# Nanobody substitutions against a plant glycosyltransferase

The target was a UDP-glycosyltransferase 74E2-like protein from Mesangiospermae.

Target sequence: MLLNCNQVVEWMTKRLPTPLLTIGPAVPSMYLDKRVAGDKDYGLNLFKPDKGSCMNWLDKRAARSVVYVSFGSMAALSAEQIEEIAWGLRRSNTYFLWVLRSDQDDKLPGEFLMETAEKGLIVRWCSQLEVLAREAIGCFITHCGWNSTLEALSTGVAMVGMPQWTDQTTNAKLVMDVWRIGVRARPDDKGIVSREEVERCIVEVMEGERGKQIKKNAIKWKNLAREAVDEGGSSDKNIDGFIAKLVSLKCDCLRK

Starting nanobody, numbered sequentially: QVQLQESGGGLVMTGGSLRLSCAVSGRTSERLAMAWFRQAPGKEREFVSGMFLSPGPAYSADSVKDRFTISRDKTKNTVYLQMNSLKPEDTAVYYCAANPSLLGVGIFDEDLYDYWGQGTQVTVSS

Folding the sequences together gives this model.
Amino acid sequence: MLLNCNQVVEWMTKRLPTPLLTIGPAVPSMYLDKRVAGDKDYGLNLFKPDKGSCMNWLDKRAARSVVYVSFGSMAALSAEQIEEIAWGLRRSNTYFLWVLRSDQDDKLPGEFLMETAEKGLIVRWCSQLEVLAREAIGCFITHCGWNSTLEALSTGVAMVGMPQWTDQTTNAKLVMDVWRIGVRARPDDKGIVSREEVERCIVEVMEGERGKQIKKNAIKWKNLAREAVDEGGSSDKNIDGFIAKLVSLKCDCLRK
Amino acid sequence: QVQLQESGGGLVMTGGSLRLSCAVSGRTSERLAMAWFRQAPGKEREFVSGMFLSPGPAYSADSVKDRFTISRDKTKNTVYLQMNSLKPEDTAVYYCAANPSLLGVGIFDEDLYDYWGQGTQVTVSS
Repeated sequence: MLLNCNQVVEWMTKRLPTPLLTIGPAVPSMYLDKRVAGDKDYGLNLFKPDKGSCMNWLDKRAARSVVYVSFGSMAALSAEQIEEIAWGLRRSNTYFLWVLRSDQDDKLPGEFLMETAEKGLIVRWCSQLEVLAREAIGCFITHCGWNSTLEALSTGVAMVGMPQWTDQTTNAKLVMDVWRIGVRARPDDKGIVSREEVERCIVEVMEGERGKQIKKNAIKWKNLAREAVDEGGSSDKNIDGFIAKLVSLKCDCLRK
Repeated sequence: QVQLQESGGGLVMTGGSLRLSCAVSGRTSERLAMAWFRQAPGKEREFVSGMFLSPGPAYSADSVKDRFTISRDKTKNTVYLQMNSLKPEDTAVYYCAANPSLLGVGIFDEDLYDYWGQGTQVTVSS
């Protein structure tokens, strides 16, 4: 998969405007997540579900009723931030699917687990692309790593950005201001996104007139991403192929 | 991979007690979710009691919470269901179930459990 960097930039400029070009020097967060992730995080994927019980649970949920939460394998959220996310999910009173690192699950409040036992699902791992492709997902709370951002674009899922490091702040800005497929959660003066702000972002994305506009924009970008894969020649026919091409092309450009 | 084997079922009189055992073998983790379900004749399978092998709450259905207690023996890798003050309504096949990926919520939904035992019959006679 060897493409001319100039051809790649031209293709992306037609589909993904100028702000994508400004993140060209950074290594994609997907590579950072996989290459700098501790071996214990990848080793913990040994507990992958055989039949995808996450998918069975999602398929029972109404369209756009579930908040999907994932910060990638590299994010080490503070106990305070985990607690604020948990109570924000509870306050929104939505169904949720939360992928949580096994070294962070002891930070979940016991009362939260009791109060949300019938509304939530918390797992060590799930197939993110398969989750995002499900009609049940109405909102994706994410660190805005590059791979996760492209997956949301490709599947038409609205986002709540909670960037942690690297290119994620720039990606969150693209999500909110350029593609207009989501909002960025506002941290307080200690850098913590409060439970009220988590709730506000979920409501804004999933309900009301702004939520409807975000949904329209997300569908538009989903269609553009599908067209980009078809124009890329190969009907390789899945979102993984599109994402791999974009990641590969960005890495080649960085080396030149 | 987790393998589960129930035992301890049988016939008991109303007001009696039974202790069900679920032997857990294969690759396990300290964060394994374990639950007991039961299915009475002609009814859907229902949650009875569950616990996490990691820190977290243990749960029992309202219909059994004063009578049934879930526990574990770490040295034998076994989960128990102590059933006291048994009633004819408790007659059912009791199943042990596990999911190594669950971390605290979703414990009530049978579709979230990937590993199941074969079941053990409990019959409560009047």

All structures and binding effects described here were predicted by computer, not measured in a laboratory.

## The CDR3 and CDR1 loops

Step 1 introduced Leu103→Pro/Asp111→Phe into CDR3, and recognition of the target was predicted to deteriorate. Neither this variant nor the starting nanobody docked convincingly, so contacts could not explain the result. The start remained the working design.

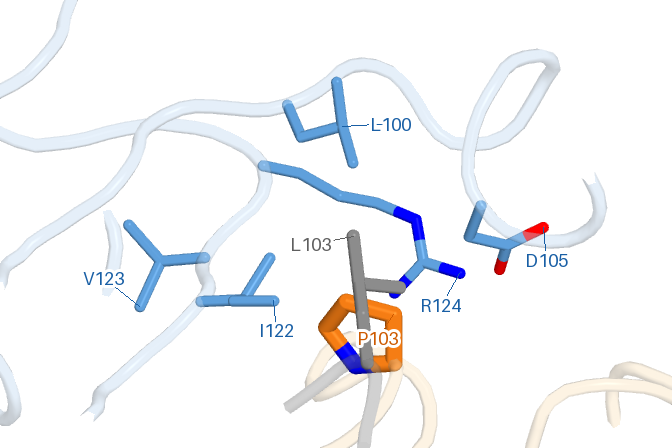
Leu103→Pro near target Asp105, Ile122 and Arg124, with the old side chain gray, the new one orange and target residues blue. The close-ups each come from a single predicted structure, whose polar contacts are dashed; the text goes by what most predictions agree on, which may be fewer bonds.

In step 2, our model suggested that Asn99→Ser/Gly106→Asn hindered recognition. Both CDR3 substitutions supplied polar side chains, but the binding mode stayed unresolved, and the pair was discarded.

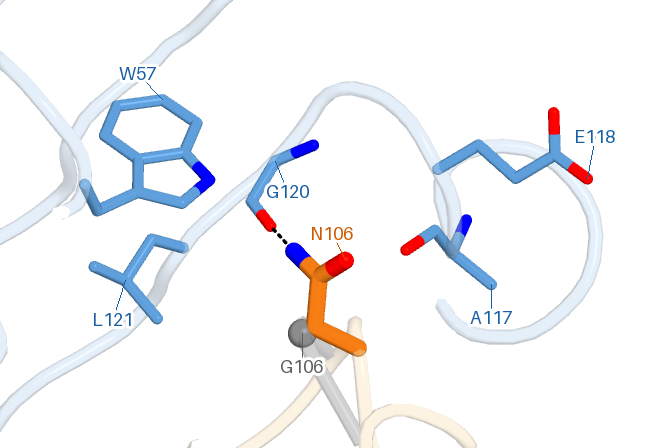
Gly106→Asn near target Trp57, Glu118 and Gly120.

Step 3's Arg31→Gly/Leu103→Pro variant was dropped as a weaker predicted binder. It removed a CDR1 charge and a CDR3 backbone NH, but without a reliable placement neither could be blamed.

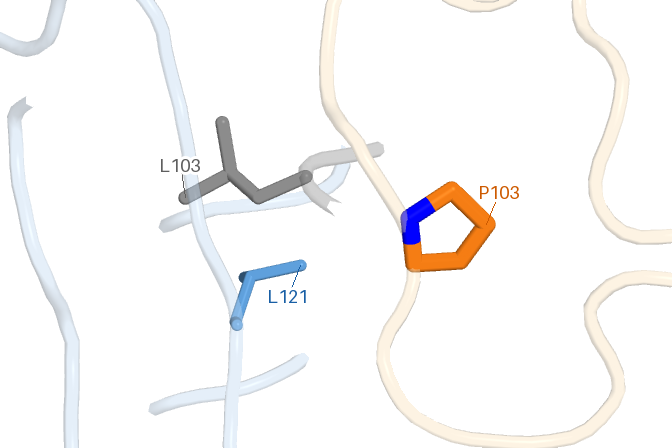
Leu103→Pro near target Leu121, with the old binder overlaid on the new pose.

## CDR2, CDR3 and the target's Leu113 region

With Phe52→Trp/Ala58→Thr in step 4, recognition was predicted to improve, and this became the working design. A credible pose emerged, with Trp52 in CDR2 resting against Leu113 on a target helix. The larger ring plausibly covered this hydrophobic surface better. Thr58 made no lasting contact, although its contribution was not tested separately.

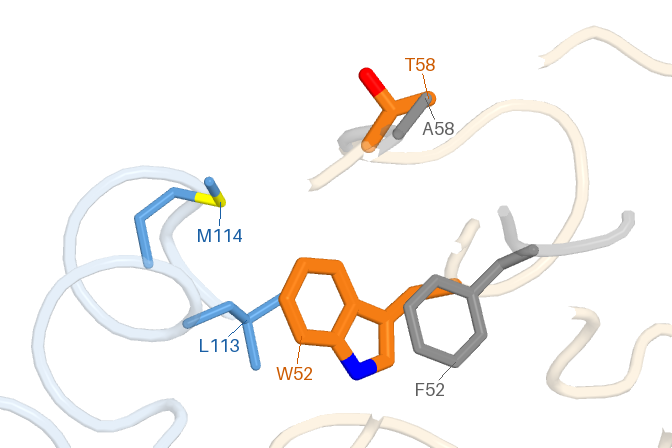
Phe52→Trp/Ala58→Thr near target Leu113 and Met114.

In step 5, modelling suggested that Pro55→Tyr/Gly106→Ser hindered recognition, and the pair was set aside. Pro55 had no persistent contact, whereas Gly106 had formed backbone hydrogen bonds with target Ala117 and Gly120. The variant lacked a dependable pose, perhaps because that pairing was disturbed in this setting.

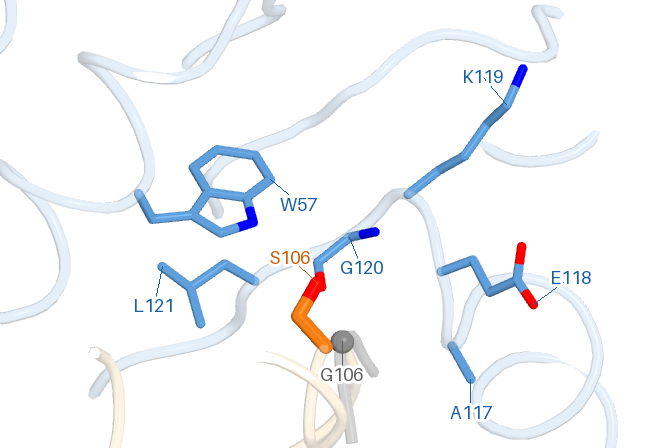
Gly106→Ser near target Trp57, Ala117 and Gly120.

Step 6's Pro57→Ala/Gly104→Arg variant was rejected, with far weaker predicted binding. Pro57 had leaned on target Leu113, and Gly104 had paired with the backbone of target Ile122. The pose became uncertain. A long, charged arginine may have suited this hydrophobic neighbourhood poorly.

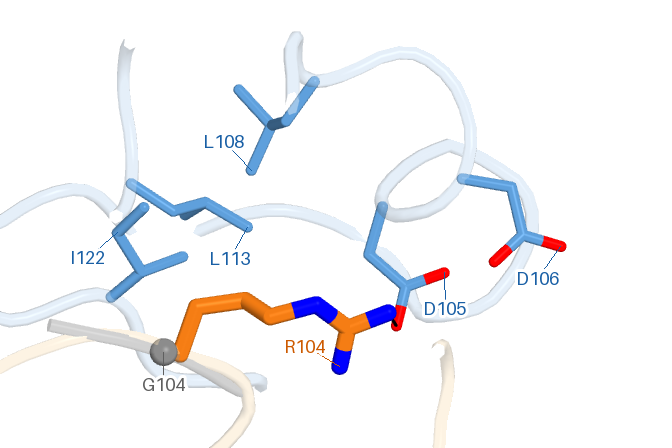
Gly104→Arg near target Leu108, Leu113 and Ile122.

## CDR3 along the target strand

After Pro100→Leu/Asp109→Gly in step 7, recognition was expected to continue essentially unaltered, so the working design stayed. Leu100 preserved a backbone hydrogen bond to target Arg124, and Gly109 gave up only the aspartate's glancing contact with target Trp57 and Lys60. Elsewhere, Pro57 gained packing on target Met114 while Trp52 left target Leu113, possibly an even trade.

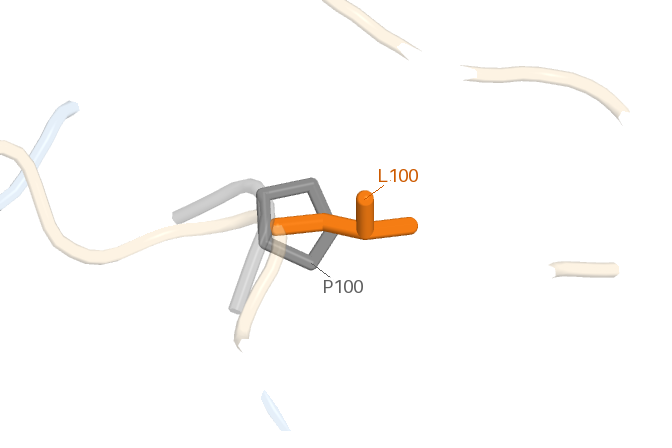
Pro100→Leu, with no target residue close enough to be drawn.

In step 8, our model suggested that Leu102→Lys/Asp114→Ser severely hindered recognition, and both were discarded. Leu102 had lain against target Leu121, and Asp114 against target Lys51. No trustworthy pose remained. Placing a charge at a hydrophobic contact could have been costly, as could removing an acid beside a lysine.

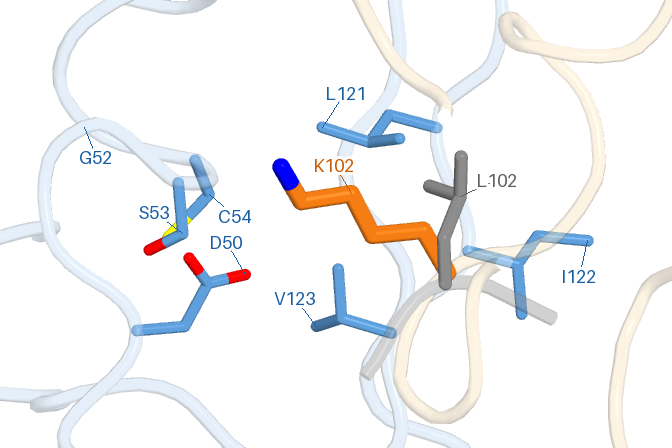
Leu102→Lys near target Leu121, Ile122 and Val123.

Step 9's Pro57→Ser/Leu102→Met variant was also dropped for weaker predicted binding. The original residues had contacted target Leu113 and Leu121, respectively, and the variant could not be placed reliably. Methionine is still hydrophobic, so leucine's branched shape may have mattered, or polar serine may have suited the helix poorly.

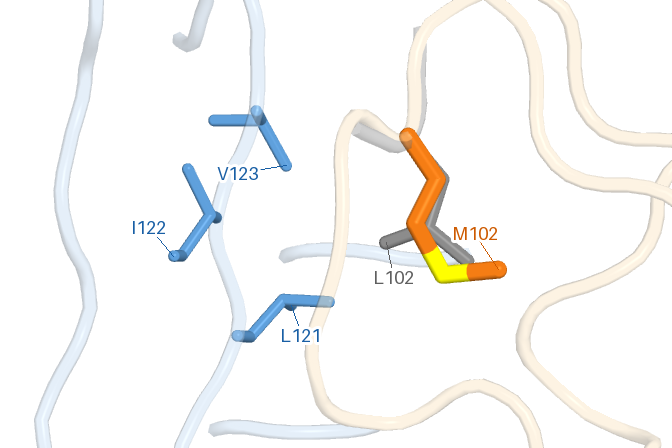
Leu102→Met near target Leu121, Ile122 and Val123.

With Val105→Gln/Leu112→Thr in step 10, recognition was predicted to deteriorate, and the pair was not kept. Val105 had nestled among target Phe96, Leu113, Thr116, Ala117 and the Gly120–Ile122 strand. Leu112 had covered target Ser53, Trp57 and Leu121. Making both anchors more polar probably explained why the pose became uncertain.

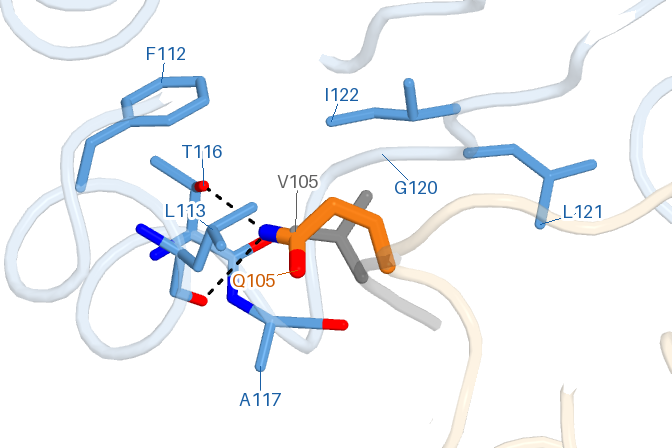
Val105→Gln near target Leu113, Thr116 and Ile122.

In step 11, modelling suggested that Ala33→Thr/Gly104→Leu/Gly106→Ser/Phe108→Asn enhanced recognition, and all four entered the working design. The pose shifted. Position 33 still made no stable contact, while Leu104 lost glycine's backbone bond to target Ile122 and only grazed the strand. Ser106 retained the backbone pairing with target Gly120 and hydrogen-bonded to target Trp57 and the Glu118–Gly120 backbone. Where Phe108 had pressed against target Ala117 and Glu118, Asn108 hydrogen-bonded to the glutamate.

Polar groups plausibly suited this target loop, but no single substitution could take the credit. Ser106 had fared poorly in step 5, so its value probably depended on its companions. The shift also brought Pro55 onto target Leu113 and Pro57 onto target Gly110.

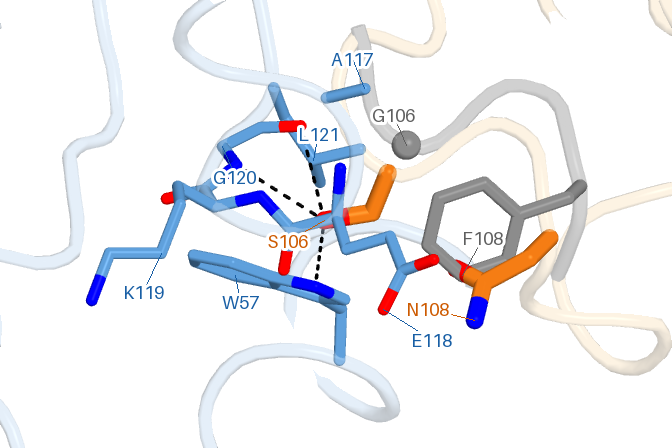
Gly106→Ser/Phe108→Asn near target Trp57, Glu118 and Gly120.

## The surfaces flanking the strand

Step 12's Pro55→Tyr/Pro57→Ala variant was a keeper, predicted to bind better, and became the working design. Tyr55 maintained the contact with target Leu113, reached target Leu108 and hydrogen-bonded to the backbone of target Asp105. Ala57 stayed on target Gly110 and Met114 but released Leu113, which the binder's Leu103 now touched. Tyrosine's ring and hydroxyl seemed to suit this mixed surface. Both substitutions had appeared in rejected pairs, again suggesting that context mattered.

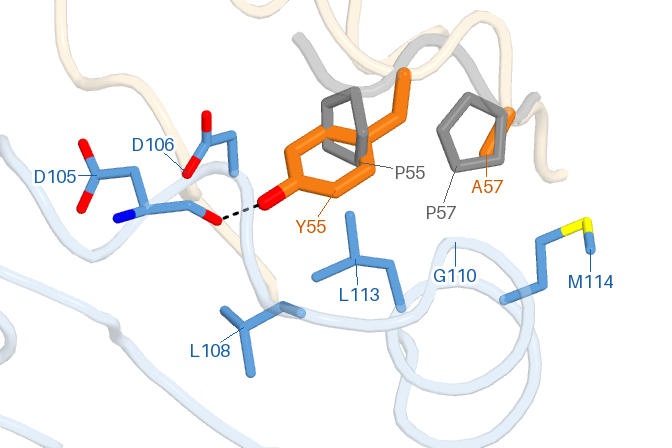
Pro55→Tyr/Pro57→Ala near target Asp105, Leu108, Leu113 and Met114.

With Ile107→Ser/Asn108→Phe in step 13, recognition was predicted to deteriorate sharply, and the pair was rejected. Position 107 was peripheral before and after, but Phe108 merely brushed target Glu118, losing asparagine's hydrogen bond. The pose moved, and despite some new contacts, Tyr59 lost its packing on target Ala117 and Glu118, and Ala57 left target Met114. This supported a polar residue at 108, although Ser107 may have contributed.

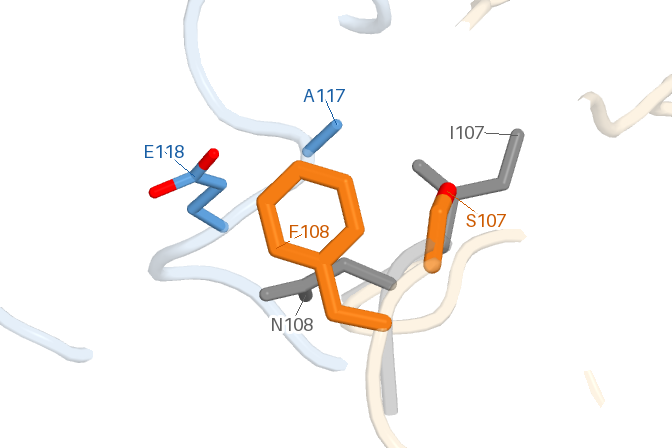
Ile107→Ser/Asn108→Phe near target Ala117 and Glu118.

In step 14, our model suggested that Arg31→Lys/Asp111→His hindered recognition, so the working design stayed. Lys31 gained a salt bridge to target Asp105 but stopped packing on target Arg124, whose like charge remained close. His111 lost aspartate's salt bridge to target Lys60. Val105 also lost its backbone bonds to target Glu118 and Gly120, and Leu103 left target Leu113. These losses apparently outweighed the new ion pair.

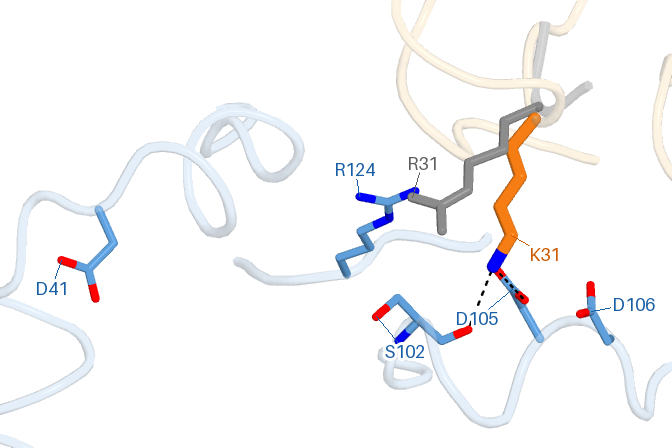
Arg31→Lys near target Asp105 and Arg124.

## The interface as a whole

The best design came from step 12 and carried Ala33→Thr/Phe52→Trp/Pro55→Tyr/Pro57→Ala/Ala58→Thr/Gly104→Leu/Gly106→Ser/Phe108→Asn. It was predicted to bind far better than the start, with moderate confidence in its interface.

Final sequence: QVQLQESGGGLVMTGGSLRLSCAVSGRTSERLTMAWFRQAPGKEREFVSGMWLSYGATYSADSVKDRFTISRDKTKNTVYLQMNSLKPEDTAVYYCAANPSLLLVSINDEDLYDYWGQGTQVTVSS

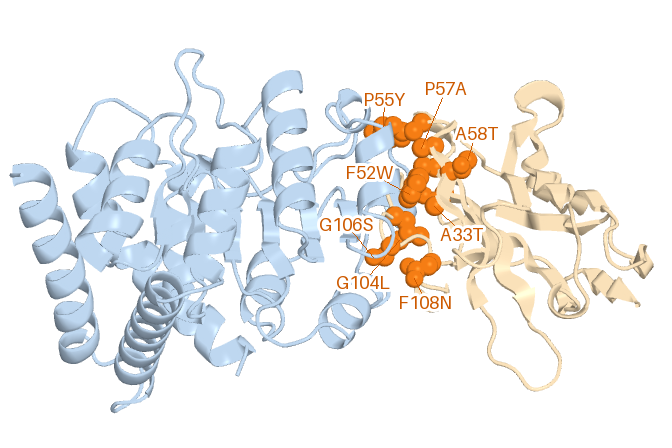
The final complex, with the target pale blue, the binder pale orange and side chains differing from the start as orange spheres.

The predictions favored a CDR3 paired backbone to backbone with the target's Gly120–Ile122 strand and anchored by hydrophobic Leu103, Val105 and Leu112. Beside the target's Trp57 and Glu118, they favored small hydrogen-bonding side chains, Ser106 and Asn108, while acidic Asp109 and Asp111 met target Lys60. In CDR2, aromatic Trp52 and Tyr55 and small Ala57 covered the target's Leu108–Met114 surface, and Tyr59 hydrogen-bonded to target Glu118.

The predictions disfavored positive charges at binder positions 102 and 104, polar replacements at 105 and 112, phenylalanine at 108 and loss of the acid at 111. Because substitutions were always tested together, these preferences remained inferences that could change with the pose.